# Mutating an antibody Fv against a Bradyrhizobium DUF6894 protein

The target was a DUF6894 family protein from an unclassified Bradyrhizobium.

Target sequence: MPRYVFRIRQGTYSSDVHVDLADHDAAWHEGAKVCSDLIRDVVEDLKDSPEWRLEVSDEADEPLYLFRLTAETFKKE

Starting Fv, with VH and VL each numbered sequentially: VH: EVKLVESGGGLVAPGGSLKLSCAASGFTRRAIIESWVRQTPEKRLEWVAYILAGSSIKYYPDTVKGRFTISRDNAKNTLYLQMSSLKSEDTAIYYCIRRYLAEIYWGQGTTLTVSS VL: DVLMTQTPLSLPVSLGDQASISCRSSQTLLTSYGDNLLEWYLQKPGQSPKLLIYRASNRQSGVPDRFSGSGSGTDFTLKISRVEAEDLGVYYCFQSAHQPRTFGGGTKLEIK

Folding the sequences together gives this model.
Amino acid sequence: MPRYVFRIRQGTYSSDVHVDLADHDAAWHEGAKVCSDLIRDVVEDLKDSPEWRLEVSDEADEPLYLFRLTAETFKKE
Amino acid sequence: EVKLVESGGGLVAPGGSLKLSCAASGFTRRAIIESWVRQTPEKRLEWVAYILAGSSIKYYPDTVKGRFTISRDNAKNTLYLQMSSLKSEDTAIYYCIRRYLAEIYWGQGTTLTVSS
Amino acid sequence: DVLMTQTPLSLPVSLGDQASISCRSSQTLLTSYGDNLLEWYLQKPGQSPKLLIYRASNRQSGVPDRFSGSGSGTDFTLKISRVEAEDLGVYYCFQSAHQPRTFGGGTKLEIK
């Protein structure tokens, strides 16, 4: 079973989660599930840490998918 | 006020089965990773299972693969470890762990003893 | 499995001393994107482990600045600039760069 790396990043945090999945399409779907499950909590953090990333790579570290949530504040005072 | 409480440990004969539970309370944020880590009588720490948020992705090292199953009940906010074919080497304190980025919480541990 | 070797196994100190604990891994913990996936934990007597340092050198919130982590690749060090009584216990390094995720064997920091 092919191995994938799910790389979670926000602010000064990063972590690799290694997973065995059937193929690239399975990796996309599992990445989407992670994002969907966490989206409310991620959005709450974006004001202070404005980018959250889930990067999906194959075992050769070639990038396949990027799920990215960002928030921008447009300030004029 | 966040709390993780493990339960279900005890004394089991070799070849036996046992299910551990970890009840979470007071958390306002979902975990990215939930895990079981055990500490042997020699004080070695071993990661024995994890489950990734929102997904069926689970990981087991070869030492427990096929014998242990991690699962989660979101409605009860409870993590489980089903253990079977237990060996004396499985004797340990079992901690549950809940992690969101750098925020990490460990429970107090529950003790499994595998002995005849 | 990635072997994590800590030295020393026991480190007797007097309060106020500097302490230094080494962790070596059998494979690099430096990822292709430049992060060392190495953590340090302290387990005080009767307690579960607590995170001190993540990504080799970042202090967890609430950890005093007398704790510092350094190193890259396969060689890592935790330093305590002035040991206090609350620092006593067993220190573990931990890697999440490779599966299975593995801990070092521990270093007991204790009073001389």
């Amino acid at each position: 079973m092919p191995r994938y790396v799910f790389r979670i990043r926000q602010g000064t945090y990063s972590s690799d989660v290694h997973v065995d999945l059937a193929d690239h399409d399975a990796a996309w779907h599992e990445g989407a599930k992670v994002c969907s499950d966490l989206i409310r909590d991620v959005v709450e953090d974006l004001k202070d840490s404005p980018e959250w990333r889930l990067e999906v790579s194959d075992e050769a570290d070639e990038p396949l998918y990027l799920f990215r949530l960002t928030a921008e504040t447009f300030k004029k005072e | 006020e966040v709390k993780l409480v493990e339960s279900g440990g005890g004394l089991v004969a070799p070849g036996g089965s046992l299910k551990l539970s970890c009840a979470a309370s007071g958390f306002t944020r979902r975990a990215i990773i939930e895990s079981w880590v055990r500490q042997t009588p020699e004080k070695r720490l071993e990661w024995v299972a994890y489950i990734l948020a929102g997904s069926s992705i689970k990981y087991y090292p070869d030492t427990v693969k096929g014998r242990f199953t991690i699962s989660r009940d979101n409605a009860k906010n409870t993590l489980y470890l089903q253990m079977s074919s237990l060996k004396s080497e499985d004797t340990a304190i079992y901690y549950c762990i809940r992690r969101y980025l750098a925020e990490i919480y460990w429970g107090q541990g529950t003790t499994l003893t595998v002995s005849s | 499995d990635v072997l994590m070797t800590q030295t020393p196994l026991s480190l007797p100190v007097s309060l106020g001393d500097q302490a230094s604990i080494s962790c070596r891994s059998s494979q690099t913990l430096l990822t292709s994107y430049g992060d060392n996936l190495l953590e340090w934990y302290l387990q005080k007597p009767g307690q579960s482990p607590k995170l001190l340092i993540y990504r080799a050198s970042n202090r967890q919130s609430g950890v005093p600045d007398r704790f510092s982590g350094s190193g890259s690749g396969t060689d890592f060090t935790l330093k305590i600039s002035r040991v206090e009584a609350e620092d006593l216990g067993v220190y573990y390094c931990f890697q999440s760069a490779h599966q299975p995720r593995t801990f070092g064997g521990g270093t007991k920091l204790e009073i001389k």

Every structure and binding effect described here was predicted by computation, and none was measured.

## 1. VH G54D

VH G54D scored below the starting design, which remained the incumbent. In CDR-H2, the glycine backbone had hydrogen-bonded to D37 on a target helix. The aspartate lost that bond and only grazed target K33 and D37. A negative charge so close to D37 was probably unwelcome.

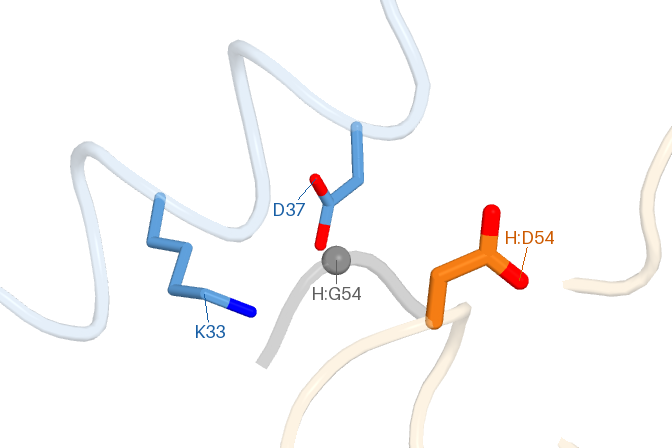
VH G54D near target K33 and D37, with the old residue in gray, the new one in orange and the target's residues in blue. These views use one predicted model apiece and draw its polar contacts as dashes; the text counts only contacts that most of the models share.

## 2. VH T28K and VL T31N

Together, VH T28K and VL T31N outperformed the start in silico and became the incumbent. VH position 28, in CDR-H1, hardly reached target D41 as either residue. In CDR-L1, threonine had only brushed target D16, whereas asparagine packed against it and formed a hydrogen bond. That made VL N31 the likelier contributor, although this mutant could not separate the two.

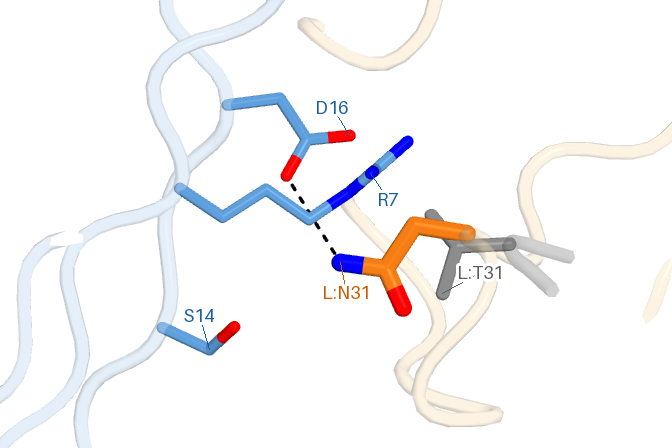
VL T31N beside target R7, S14 and D16.

## 3. VH R29L, L52S and S56G

The combination of VH R29L, L52S and S56G was predicted to be severely damaging and was dropped. No reliable bound structure emerged, leaving only the old contacts to interpret. VH R29 had formed a salt bridge with target D45, VH L52 had nestled against target F6, V17 and V34, and VH S56 had hydrogen-bonded to target E30 and K33. Losing any of these could have mattered.

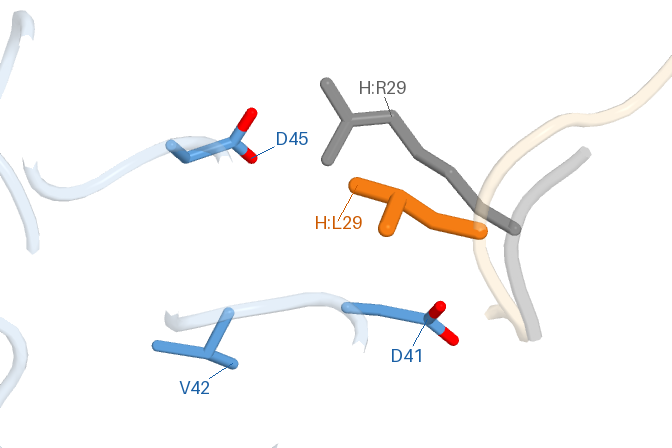
The site of VH R29L, with target D41, V42 and D45.

## 4. VH R30K

VH R30K was expected to enhance affinity and was carried forward. Like arginine, the CDR-H1 lysine formed a salt bridge with target D37 and used its backbone to hydrogen-bond to target D41. It also packed on D37 and bonded to that residue's backbone, suggesting that the slimmer cation fitted this acidic helix more closely.

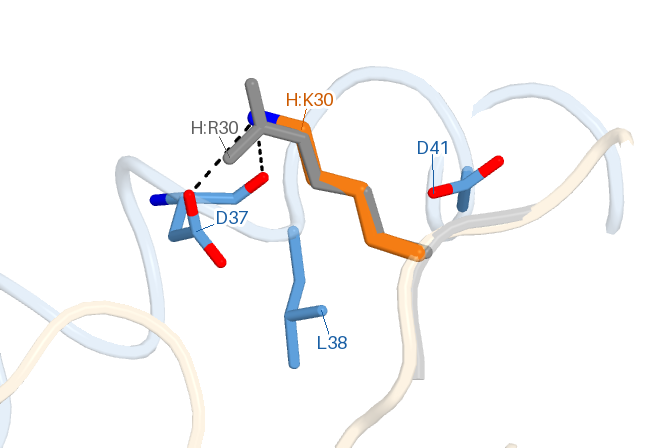
VH R30K with target D37, L38 and D41.

## 5. VH L101F

With VH L101F, the design underperformed the incumbent in silico. The CDR-H3 leucine had rested on target Q10 and Y13, and phenylalanine extended this to I8, R9, S14 and S15. However, VH I32 lost its packing on target L38, as did VH Y100 on target D41. The ring may have gained ground on the strands at the expense of the helix.

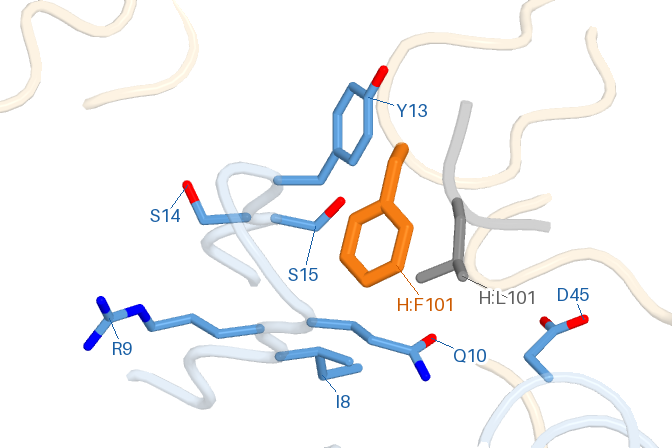
VH L101F among target I8, R9, Q10, Y13, S14, S15 and D45.

## 6. VH Y50R

VH Y50R scored below the incumbent. Both residues at this CDR-H2 position packed on target V17 and hydrogen-bonded to the backbone of target H18, so the local contacts did not explain the result. Elsewhere, VH Y100 lost its bond to the backbone of target V42, and VL L37 and Y54 lost some packing.

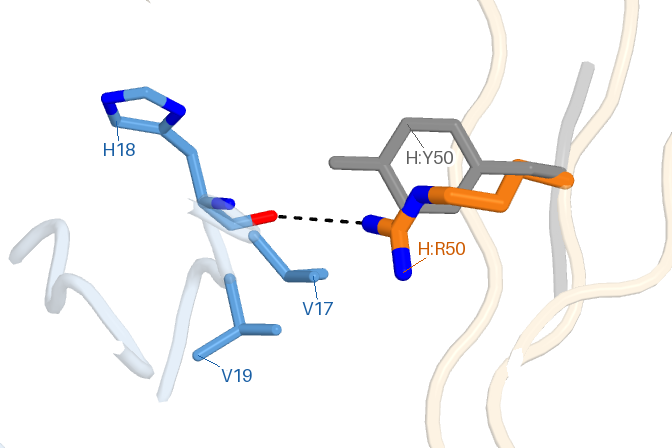
VH Y50R alongside target V17, H18 and V19.

## 7. VL N31T

Reverting to threonine with VL N31T was expected to reduce affinity, so asparagine stayed. Its amide had hydrogen-bonded to target S14 and D16 in the incumbent, while the shorter threonine scarcely touched D16. Because this mutation came alone, it supported a real contribution from VL N31 in the second mutant.

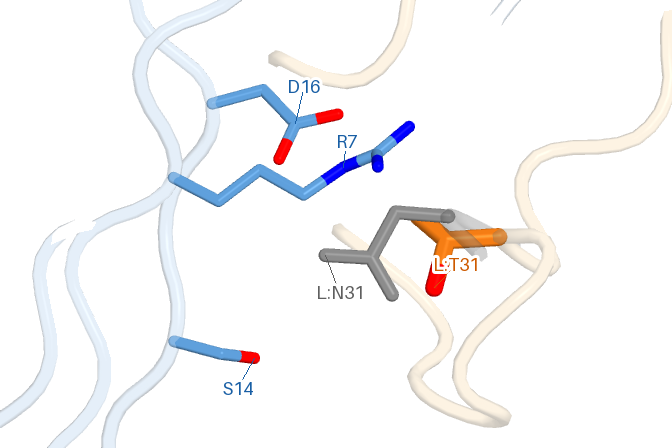
VL N31T next to target R7, S14 and D16.

## 8. VL N58Y

VL N58Y was predicted to be advantageous, and the mutant took over as incumbent. From CDR-L2, asparagine had only just reached T12, in a target loop. Tyrosine packed against it with no other contact changing, so the ring probably helped by covering more of that loop.

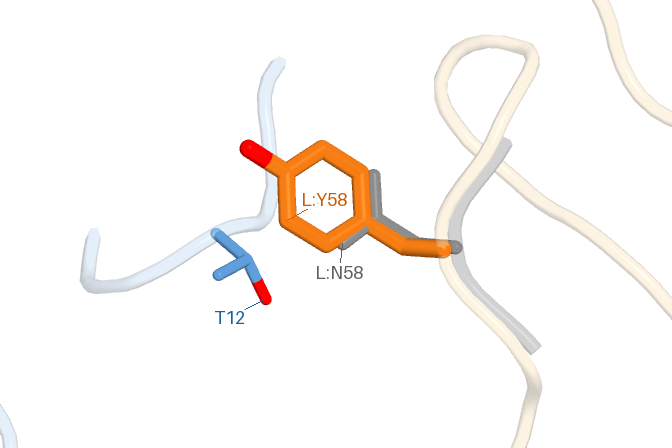
VL N58Y and target T12.

## 9. VL D35Y

VL D35Y underperformed in silico and was set aside. The CDR-L1 aspartate had made a salt bridge with target R9 and a hydrogen bond to target S14. Tyrosine lay against both residues but kept neither bond. Packing seemed a poor substitute for a carboxylate here.

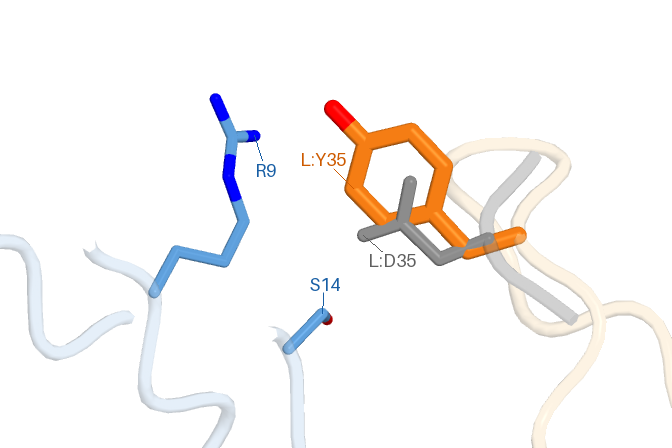
VL D35Y facing target R9 and S14.

## 10. VH R99L

The VH R99L mutant scored far below the incumbent. Arginine in CDR-H3 had packed on target Y13, which leucine barely reached. That loss seemed too small to explain the result, but VH K30, I32 and I57 also gave up contacts. The arginine may have helped position the surrounding loops.

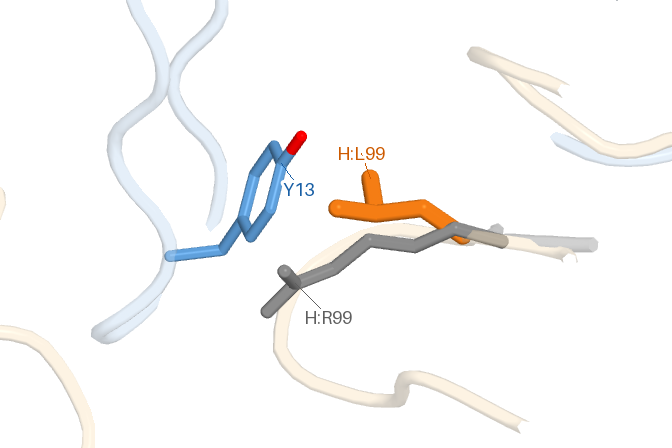
VH R99L near target Y13.

## 11. VL D35N

VL D35N was expected to reduce affinity sharply and was not kept. Asparagine preserved the packing and hydrogen bond to target S14 but lost the salt bridge with target R9. Since it closely matches aspartate in shape, the missing charge was the likely cause, consistent with VL D35Y. Tyrosine may have suffered less because it still packed on R9.

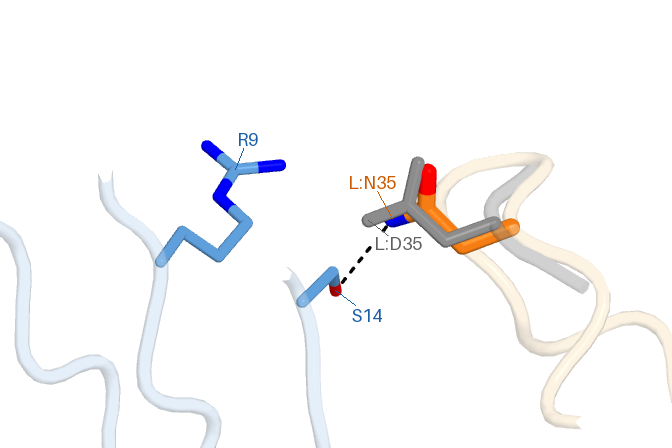
VL D35N with target R9 and S14.

## 12. VL N31L, S32R and Y54F

Combining VL N31L, S32R and Y54F was predicted to be highly damaging, and the incumbent stood. VL L31 exchanged the hydrogen bond to target D16 for packing on target R7. VL R32 abandoned serine's bond to R7 and reached target D61 and E62, forming a salt bridge with the latter. In the framework, VL F54 lacked the hydroxyl that had bonded to target T12. The new contacts apparently could not replace these hydrogen bonds, though no single mutation could be blamed.

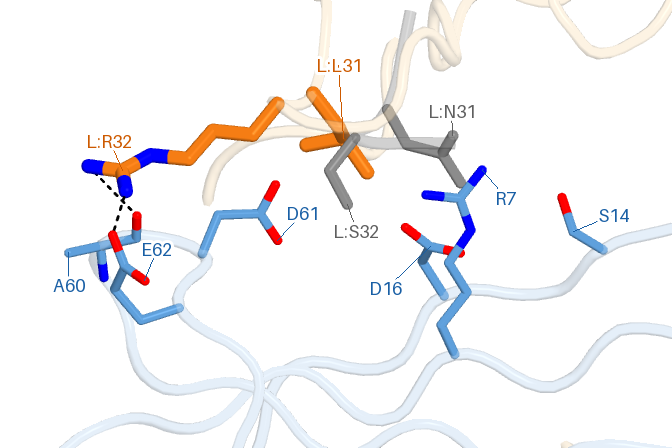
VL S32R and N31L amid target R7, S14, D16, A60, D61 and E62.

## 13. VH Y100K

VH Y100K scored below the incumbent. The CDR-H3 tyrosine had packed on target D41 and hydrogen-bonded to the backbone of target V42. Lysine traded both for a salt bridge with target D45. An exposed ion pair competes with water, and this one was probably worth less than the ring's fit against the helix.

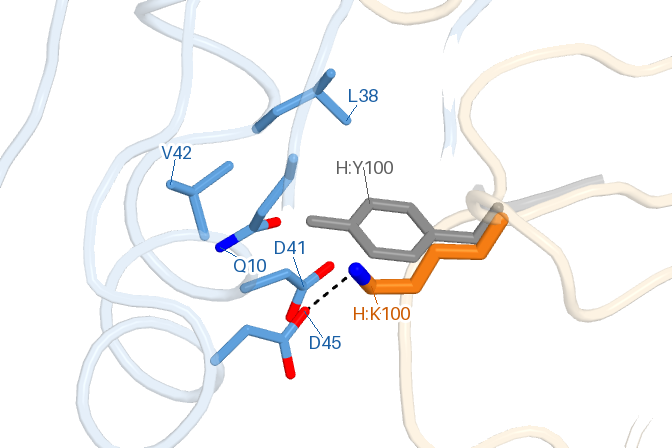
VH Y100K with target Q10, L38, D41, V42 and D45.

## 14. VH I32L, VL Q60A and VL Q99E

The mutant carrying VH I32L, VL Q60A and VL Q99E outperformed the incumbent in silico and replaced it. In CDR-H1, isoleucine had packed on target L38 and W52. Leucine kept L38 and reached I8 and Y13 instead of W52, spanning the target's helix and strands. VL position 60 had no stable target contact before or after, while VL E99 in CDR-L3 still packed on target H18 but lost glutamine's hydrogen bond. The hydrophobic repacking was a plausible explanation, but it was not tested alone.

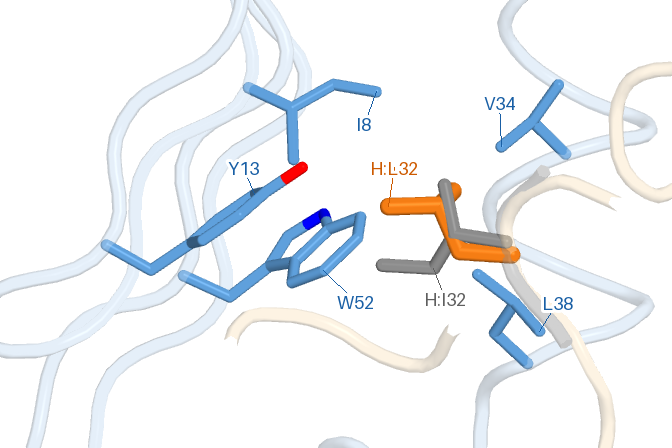
VH I32L among target I8, Y13, V34, L38 and W52.

## 15. VH L101F and VL R101K

VH L101F with VL R101K was predicted to be tolerated, scoring about level with the incumbent, which was retained. VH L101 had packed only on target Y13, and phenylalanine added I8, Q10, V42 and W52. Meanwhile, VH L32 and Y100 lost their packing on target L38, echoing the fifth mutant's trade-off. In CDR-L3, lysine preserved arginine's hydrogen bond to the backbone of target D16. Either the new background or the lysine could explain why phenylalanine carried no net penalty this time.

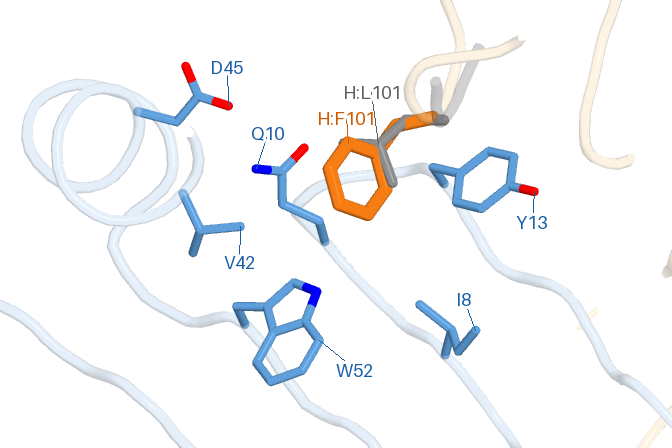
VH L101F with target I8, Q10, Y13, V42, D45 and W52.

## The best design

The fourteenth mutant was the best overall, scoring far above the start with a confidently modelled interface. It carried VH T28K, R30K and I32L, plus VL T31N, N58Y, Q60A and Q99E.

Final sequence: VH: EVKLVESGGGLVAPGGSLKLSCAASGFKRKALIESWVRQTPEKRLEWVAYILAGSSIKYYPDTVKGRFTISRDNAKNTLYLQMSSLKSEDTAIYYCIRRYLAEIYWGQGTTLTVSS VL: DVLMTQTPLSLPVSLGDQASISCRSSQTLLNSYGDNLLEWYLQKPGQSPKLLIYRASYRASGVPDRFSGSGSGTDFTLKISRVEAEDLGVYYCFQSAHEPRTFGGGTKLEIK

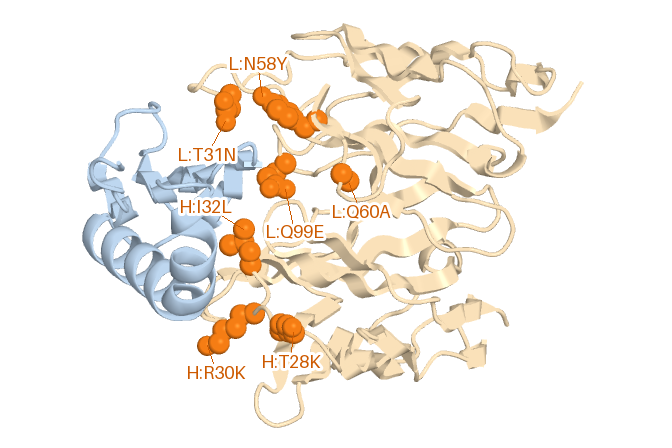
The whole final complex, with the target in pale blue, the Fv in pale orange and side chains that differ from the start as orange spheres.

## What this target wants from a binder

Along the target's acidic helix, the predictions favored lysine at VH 30 against D37, glycine at VH 54, and tyrosine rather than lysine at VH 100. The best design also kept VH R29 paired with target D45, VH L52 and I57 on the hydrophobic patch around target F6, and VH L32 between target I8, Y13 and L38, although none of these was tested alone.

On the target's strands, the predictions favored specific polar partners: a carboxylate at VL 35 for R9 and an amide at VL 31 for S14 and D16. They also preferred tyrosine at VL 58 over the T12 loop, tyrosine at VH 50 beside V17, and arginine at VH 99.

The changes they argued against were neutralizing VL D35, replacing VH R99 with leucine, placing an acid beside target D37, and stripping several polar contacts at once. Extra bulk at VH 101 touched more of the target but brought no predicted gain.